# Side-chain replacements in a minibinder against a putative Synechococcus integrase/recombinase

The target was a putative integrase/recombinase from an unclassified Synechococcus.

Target sequence: MPPRSLLHAEKSTRPLSEEQFGLLMATIARAAHLDRNAKRDYALIRCSYLFGCRVSEIATISWEDIEVLDDGGQIHLFGKGSKRRVVRVSSDTLALFEGLGRGEAEAYVFPSPRGRGHLTRQAIGDVCRKWGRAAGFHVHPHQLRHSHATHAVQRGVDVFTLQATLGHSSSATTGHYVVANPLDSSSLRLG

Starting binder sequence: EDEENAEFAETLRETLIEAGGSPEQIDEAFKQYANENGIPGKKPEDFTDEQLLTAAAIFRRALR

The predicted pose of the binder on its target:
Amino acid sequence: MPPRSLLHAEKSTRPLSEEQFGLLMATIARAAHLDRNAKRDYALIRCSYLFGCRVSEIATISWEDIEVLDDGGQIHLFGKGSKRRVVRVSSDTLALFEGLGRGEAEAYVFPSPRGRGHLTRQAIGDVCRKWGRAAGFHVHPHQLRHSHATHAVQRGVDVFTLQATLGHSSSATTGHYVVANPLDSSSLRLG
Amino acid sequence: EDEENAEFAETLRETLIEAGGSPEQIDEAFKQYANENGIPGKKPEDFTDEQLLTAAAIFRRALR
């Protein structure tokens, strides 16, 4: 496989606009009957955006981390320092996971196709670059988390709700300690 | 890698301008955040993602 250095050299690491993200998702969706990985890649990219998660967090989601509730669900994410957070998600978001075929509780949602474990950081990067090129622009995995954050700020999402969703530390330097509403998330506000 | 934060900071600044903030108000808000949060004199391109986002979200809500 030839190196991707030319695409990296033309890189933009800017968060995607909502229009660019929409085009990216539509591009993958249109390929679903032509590309056997499109359904998986769609779920990977859209959920990375909707959860605002890091590559390592989306890569390691297991089926037991996805909790179905009466109205949507909750995703349990494990970030730096073994910190756990819960992101409230819509029923449409849950449908993306269920469409992949639910596996055993401890199995990864995005397993490695060649070996044990989950998709690697490189594989996820390749997925993003593949579909970005198909959509006509560069996509890097960390842009998805920054895109979530930027879009949430644009929509005026409360800082404490956004911090809780992204796994940021609650900052005592904001003057008040406020507990985020456990029934809300910026994921719900974005889709 | 550090360039990624600079582009994130720039995009957040543009988002705040589109929401109605003047460039001067935004620059002062980030400076004030730095002073109040233990990083005086630090430029937004050198903020962590958490600091950038926190400062931007606070300012955005104040623009109502």

All structures and binding outcomes reported here were computed, and none was measured.

## Contacts with the target's histidines and N-terminal loop

The first candidate, carrying the binder replacements E50D and R64Q, was predicted to bind more tightly than the starting design. In the binder's third helix, E50 had rested against target H168. The shorter aspartate kept that contact and added a hydrogen bond to the histidine. At the binder's C-terminus, R64 had made no lasting contact, whereas Q64 grazed target G156. Elsewhere, binder E4 lost its hydrogen bond to target H142. A better-placed carboxylate may explain the gain, although neither replacement was tested alone. Both were carried forward in the running best.

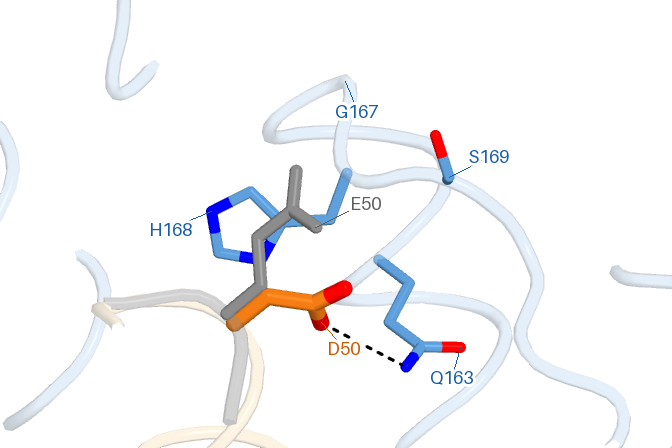
Binder replacement E50D beside target Q163, G167, H168 and S169, with the old side chain in gray, the new one in orange and target residues in blue. Only one of the repeated predictions is pictured each time, with dashes for its possible hydrogen bonds; the description keeps to bonds found in a majority of the models.

The next candidate, F8K with D49L, was predicted to be strongly affinity-lowering. F8, in the binder's first helix, had lain against target H146 and A149, while D49, in the third, had hydrogen-bonded to target H142 and H146. The variant could not be placed reliably on the target, so its contacts were unknown. Putting a charge at a nonpolar contact and removing a partner for the histidines could each have done harm. The running best was retained.

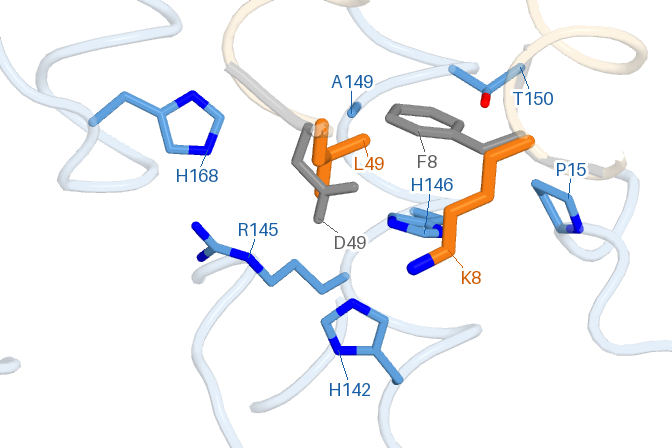
F8K and D49L laid onto the earlier design's pose, among target residues including H142, R145, H146 and A149.

The modelled effect of E14W with R61I was a large reduction in binding. In the first helix, binder E14 had formed a salt bridge with target R14, and near the end of the third, binder R61 had touched target loop residues G156 and D158. The pair replaced charged side chains with hydrophobic ones beside charged target residues, which was plausibly a poor match. No dependable bound structure emerged to show which change mattered more, and both were dropped.

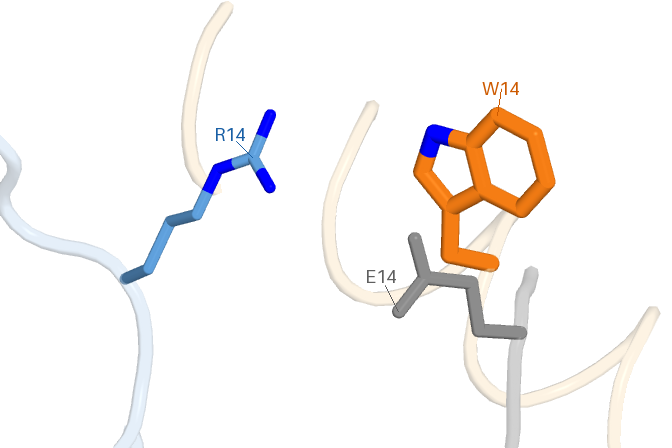
Binder replacement E14W with target R14.

The D49E candidate was expected to hold the target more tightly than the running best. Glutamate preserved the hydrogen bonds that aspartate had made to target H142 and H146, and it added a salt bridge with target R145 and a hydrogen bond to target H168. Binder D50 gave up its own bond to that histidine. Because the charge was unchanged, the benefit probably came from the extra methylene group, which let the carboxylate reach further into this cluster of polar and basic residues. E49 entered the running best.

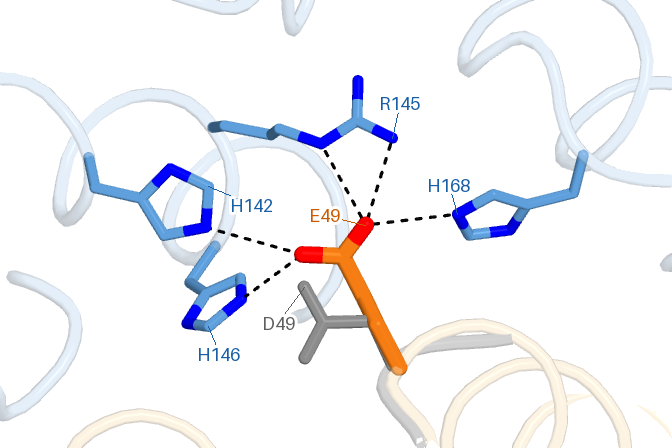
D49E among target H142, R145, H146 and H168.

## The first helix and the middle of the third

Together, E7Y and T54S were computed to be affinity-enhancing. Binder E7 had lain along target T13 and R14. Tyrosine kept those contacts and extended to target E10, hydrogen-bonding to its backbone. In the third helix, S54 retained the threonine's hydrogen bond to target Q163 but, lacking the methyl group, no longer touched target V159. The tyrosine's wider reach offered one explanation, but its contribution could not be separated from the serine's. Both replacements were kept.

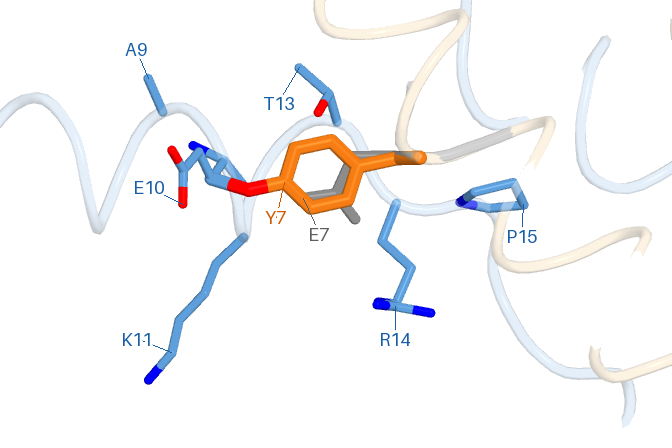
E7Y alongside target A9, E10, K11, T13, R14 and P15.

Combining E49D with I58A sharply reduced predicted binding. In the running best, binder E49 had paired with target R145, hydrogen-bonded to target H146 and touched target H168, while binder I58 had leaned on target V159. With both side chains shortened, no well-defined complex was obtained. The candidate may have weakened a polar anchor and a hydrophobic contact at once, and it was not carried forward.

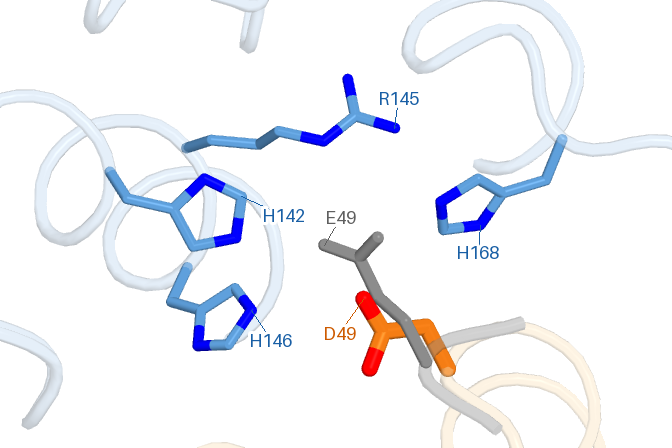
E49D with target H142, R145, H146 and H168.

The Y7N candidate was predicted to bind about as well as the running best. Asparagine lost the tyrosine's contact and backbone hydrogen bond with target E10, but it stayed against target T13 and R14 and formed a hydrogen bond to T13. One polar interaction seems to have compensated for another, suggesting that this position did not require an aromatic ring. Y7 remained in the running best.

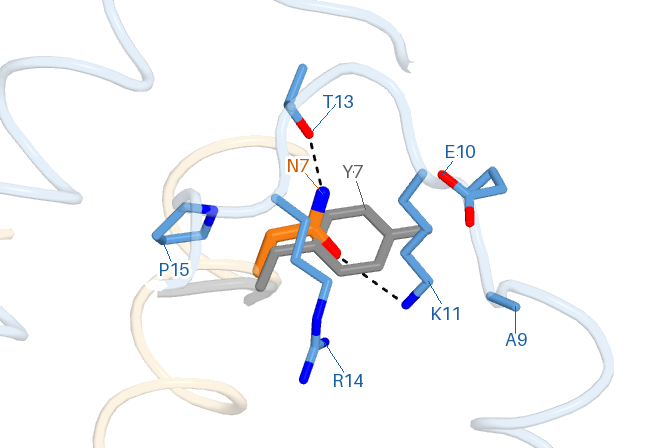
Y7N near target residues including E10, T13 and R14.

On its own, E49D was classed by the prediction as affinity-lowering. Aspartate still hydrogen-bonded to target H146, but it lost the salt bridge with target R145 and the contact with target H168. Binder E4 regained a hydrogen bond to target H142, and binder R60 lost one to the backbone of target V153. The result supported the inference that length mattered at position 49, and E49 was retained. The penalty was smaller than that of E49D with I58A, implying that trimming I58 had added to the earlier loss.

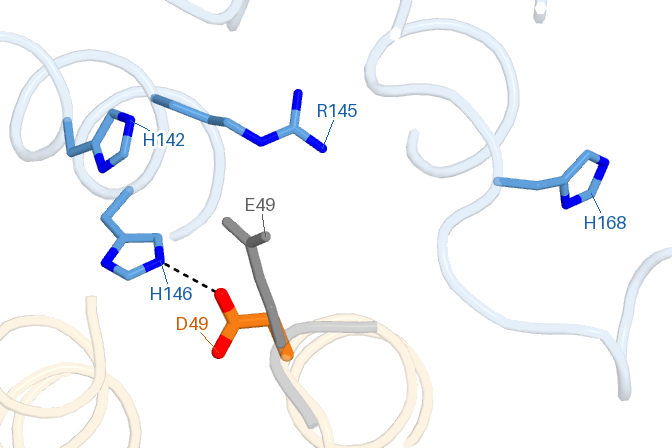
The single replacement E49D beside target H142, R145, H146 and H168.

The computed effect of F8L was to improve binding. Phenylalanine had touched target H146, A149 and T150, whereas leucine touched only H146. Binder L53 also lost contact with target L162, and binder R60 lost its hydrogen bond to the backbone of target V153. The contacts therefore did not explain the improvement. L8 became part of the running best.

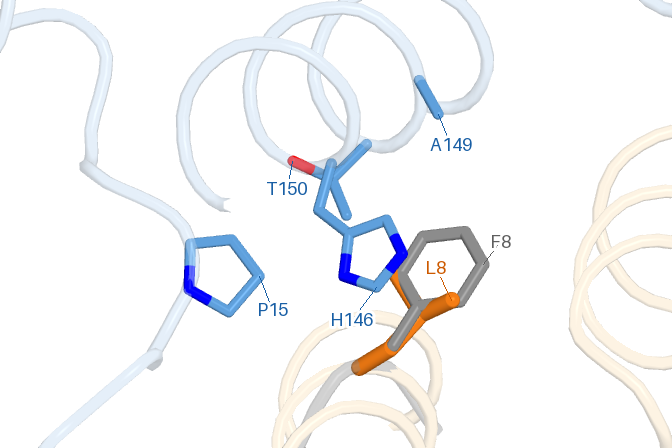
F8L with target P15, H146, A149 and T150.

## The hydrophobic patch and its flanking loops

A candidate with L53K and R60M was expected to bind far less tightly than the running best. In the third helix, binder L53 had sat against target A149, while binder R60 had touched target V153 and G156 and hydrogen-bonded to the backbone of target Q154. The variant adopted a different pose, with K53 against target F160 and M60 against target V153 and V159. Lysine would be costly to bury in a nonpolar site, and methionine cannot donate arginine's side-chain hydrogen bonds, so either could have caused the shift. Neither was kept.

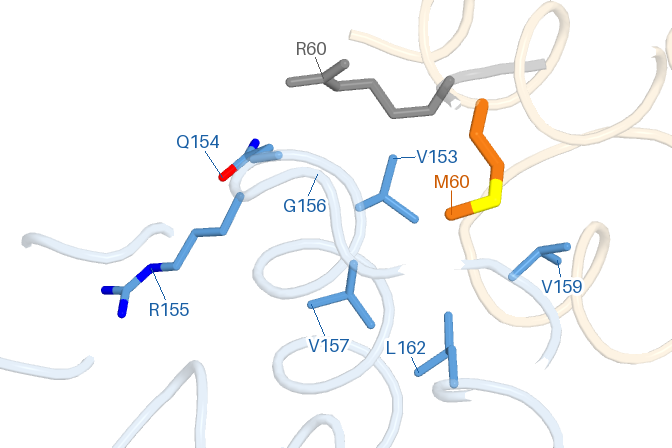
R60M near target residues including V153, Q154, G156 and V159.

The pairing of L53I with N61 in place of R61 (R61N) was modelled as affinity-enhancing. Where leucine had touched only target A149, isoleucine also met target L162, L166 and H168. Binder R61 had lain against target G156 and D158 and bonded to the G156 backbone, whereas N61 hydrogen-bonded to the backbone of target G156, V157 and V159. Elsewhere, binder T15 gained contact with target V153, and binder D50 and R60 recovered their bonds to target H168 and V153, respectively. Binder E49 lost its packing against target H168.

Isoleucine's branching may have fitted the hydrophobic patch better, and asparagine's amide, which both donates and accepts hydrogen bonds, may have suited the exposed loop backbone. Their effects were not isolated, and both were carried forward.

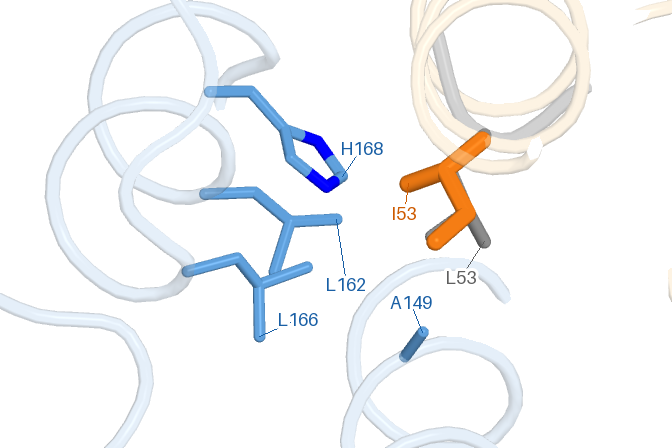
L53I among target A149, L162, L166 and H168.

The D50F replacement made essentially no difference to predicted binding. Phenylalanine gave up the aspartate's hydrogen bond to target H168, but it remained against that residue and also reached target Q163. The added packing may have offset the lost bond, which suggested that a negative charge was dispensable here. The running best kept D50.

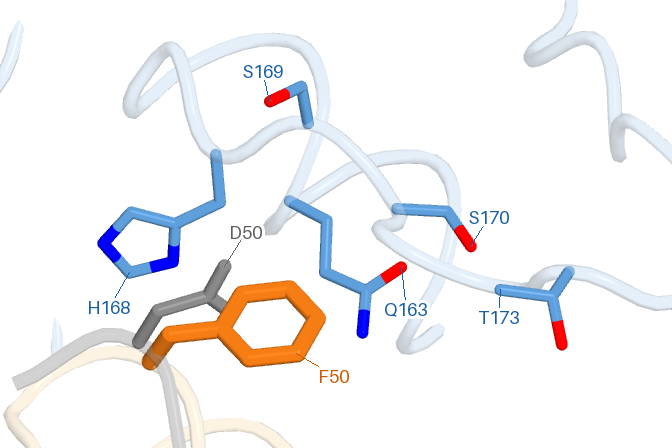
D50F beside target Q163, H168, S169, S170 and T173.

## Around target V153 and Q154

The candidate bearing T15Q and R60H was predicted to bind much more weakly than the running best. Binder T15, in the first helix, had touched target V153 and Q154. Glutamine instead met target T150 and Q154 and bonded to the T150 backbone. Histidine preserved the arginine's hydrogen bond to the backbone of target V153, but not the bond to target Q154 or the contact with target G156. Binder N61 lost its bond to that glycine, binder Q64 lost contact with it, and binder E49 lost its bond to target H168. Histidine may have been too short to secure the loop, although Q15 could have contributed. Both were discarded.

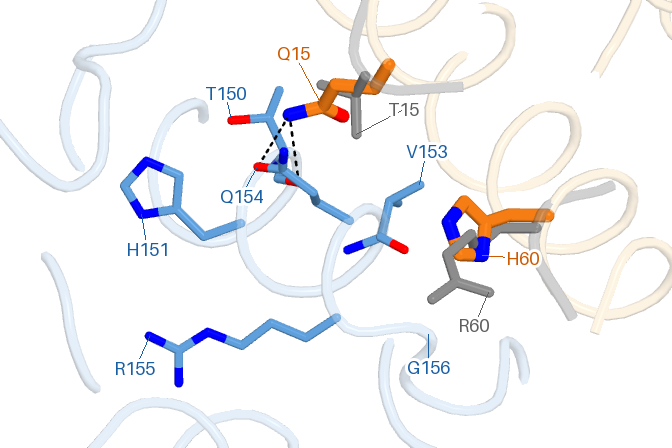
R60H and T15Q with target residues including T150, V153, Q154 and G156.

Y7H with R60L was computed to be strongly affinity-lowering. Of the tyrosine's contacts with target T13 and R14, histidine kept only the latter. L60 still touched target V153, but the arginine's hydrogen bonds to the target backbone disappeared, as did those of binder N61. Since position 7 had tolerated asparagine, the loss of R60 was the likelier cause, though it was never tested alone. The running best was unchanged.

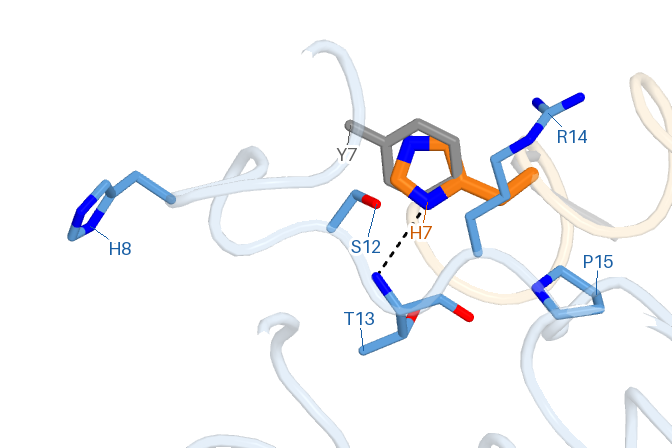
Y7H alongside target H8, S12, T13, R14 and P15.

The predicted consequence of A56F was a large loss of binding. Binder A56, in the third helix, had sat directly against target V153, and with phenylalanine there the binder found no convincing placement. The ring probably did not fit where a methyl group had sufficed. A56 was retained.

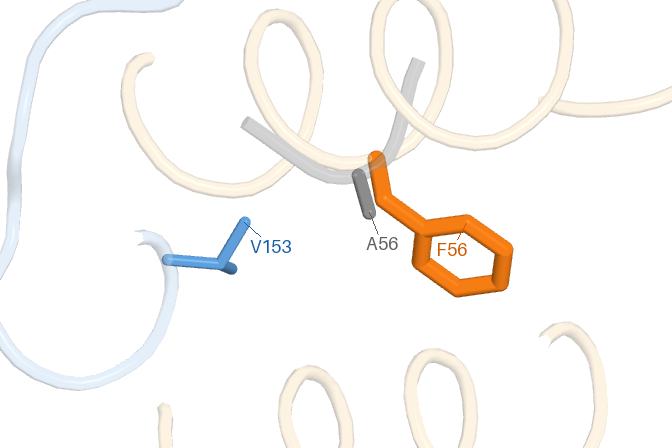
A56F with target V153.

## The interface as a whole

The best design overall was the candidate that introduced L53I and R61N. It carried E7Y, F8L, D49E, E50D, L53I, T54S, R61N and R64Q. Its interface was modelled with confidence, and it was predicted to bind far better than the starting design.

Final binder sequence: EDEENAYLAETLRETLIEAGGSPEQIDEAFKQYANENGIPGKKPEDFTEDQLISAAAIFRNALQ

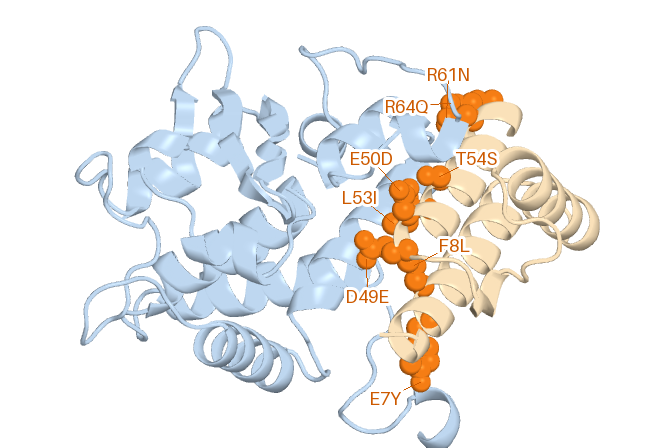
The final complex, with the target in pale blue, the binder in pale orange and side chains that differ from the start as orange spheres.

The predictions favored a third helix with a closely fitted hydrophobic center between polar anchors. At one end, glutamate at binder position 49 reached target R145 and the neighboring histidines better than aspartate did. In the center, binder I53 met target A149, L162 and L166, a small A56 faced target V153, and binder A57 and I58 covered target V159. At the other end, binder R60 and N61 hydrogen-bonded to the target backbone between V153 and V159. The evidence for positions 53, 58, 60 and 61 came only from paired replacements, and position 57 was not varied.

In the binder's first helix, the predictions favored leucine over phenylalanine at position 8, while binder E10 and E14 supplied acidic partners for target R14. Binder positions 7 and 50 were more permissive, accepting tyrosine or asparagine and aspartate or phenylalanine, respectively. The predictions argued most directly against bulk at position 56 and a shorter acid at 49. With the caution that paired changes require, they also disfavored lysine at 8 or 53, alanine at 58, and the loss of arginine at 60, as well as hydrophobic residues at the polar positions 14, 49 and 61.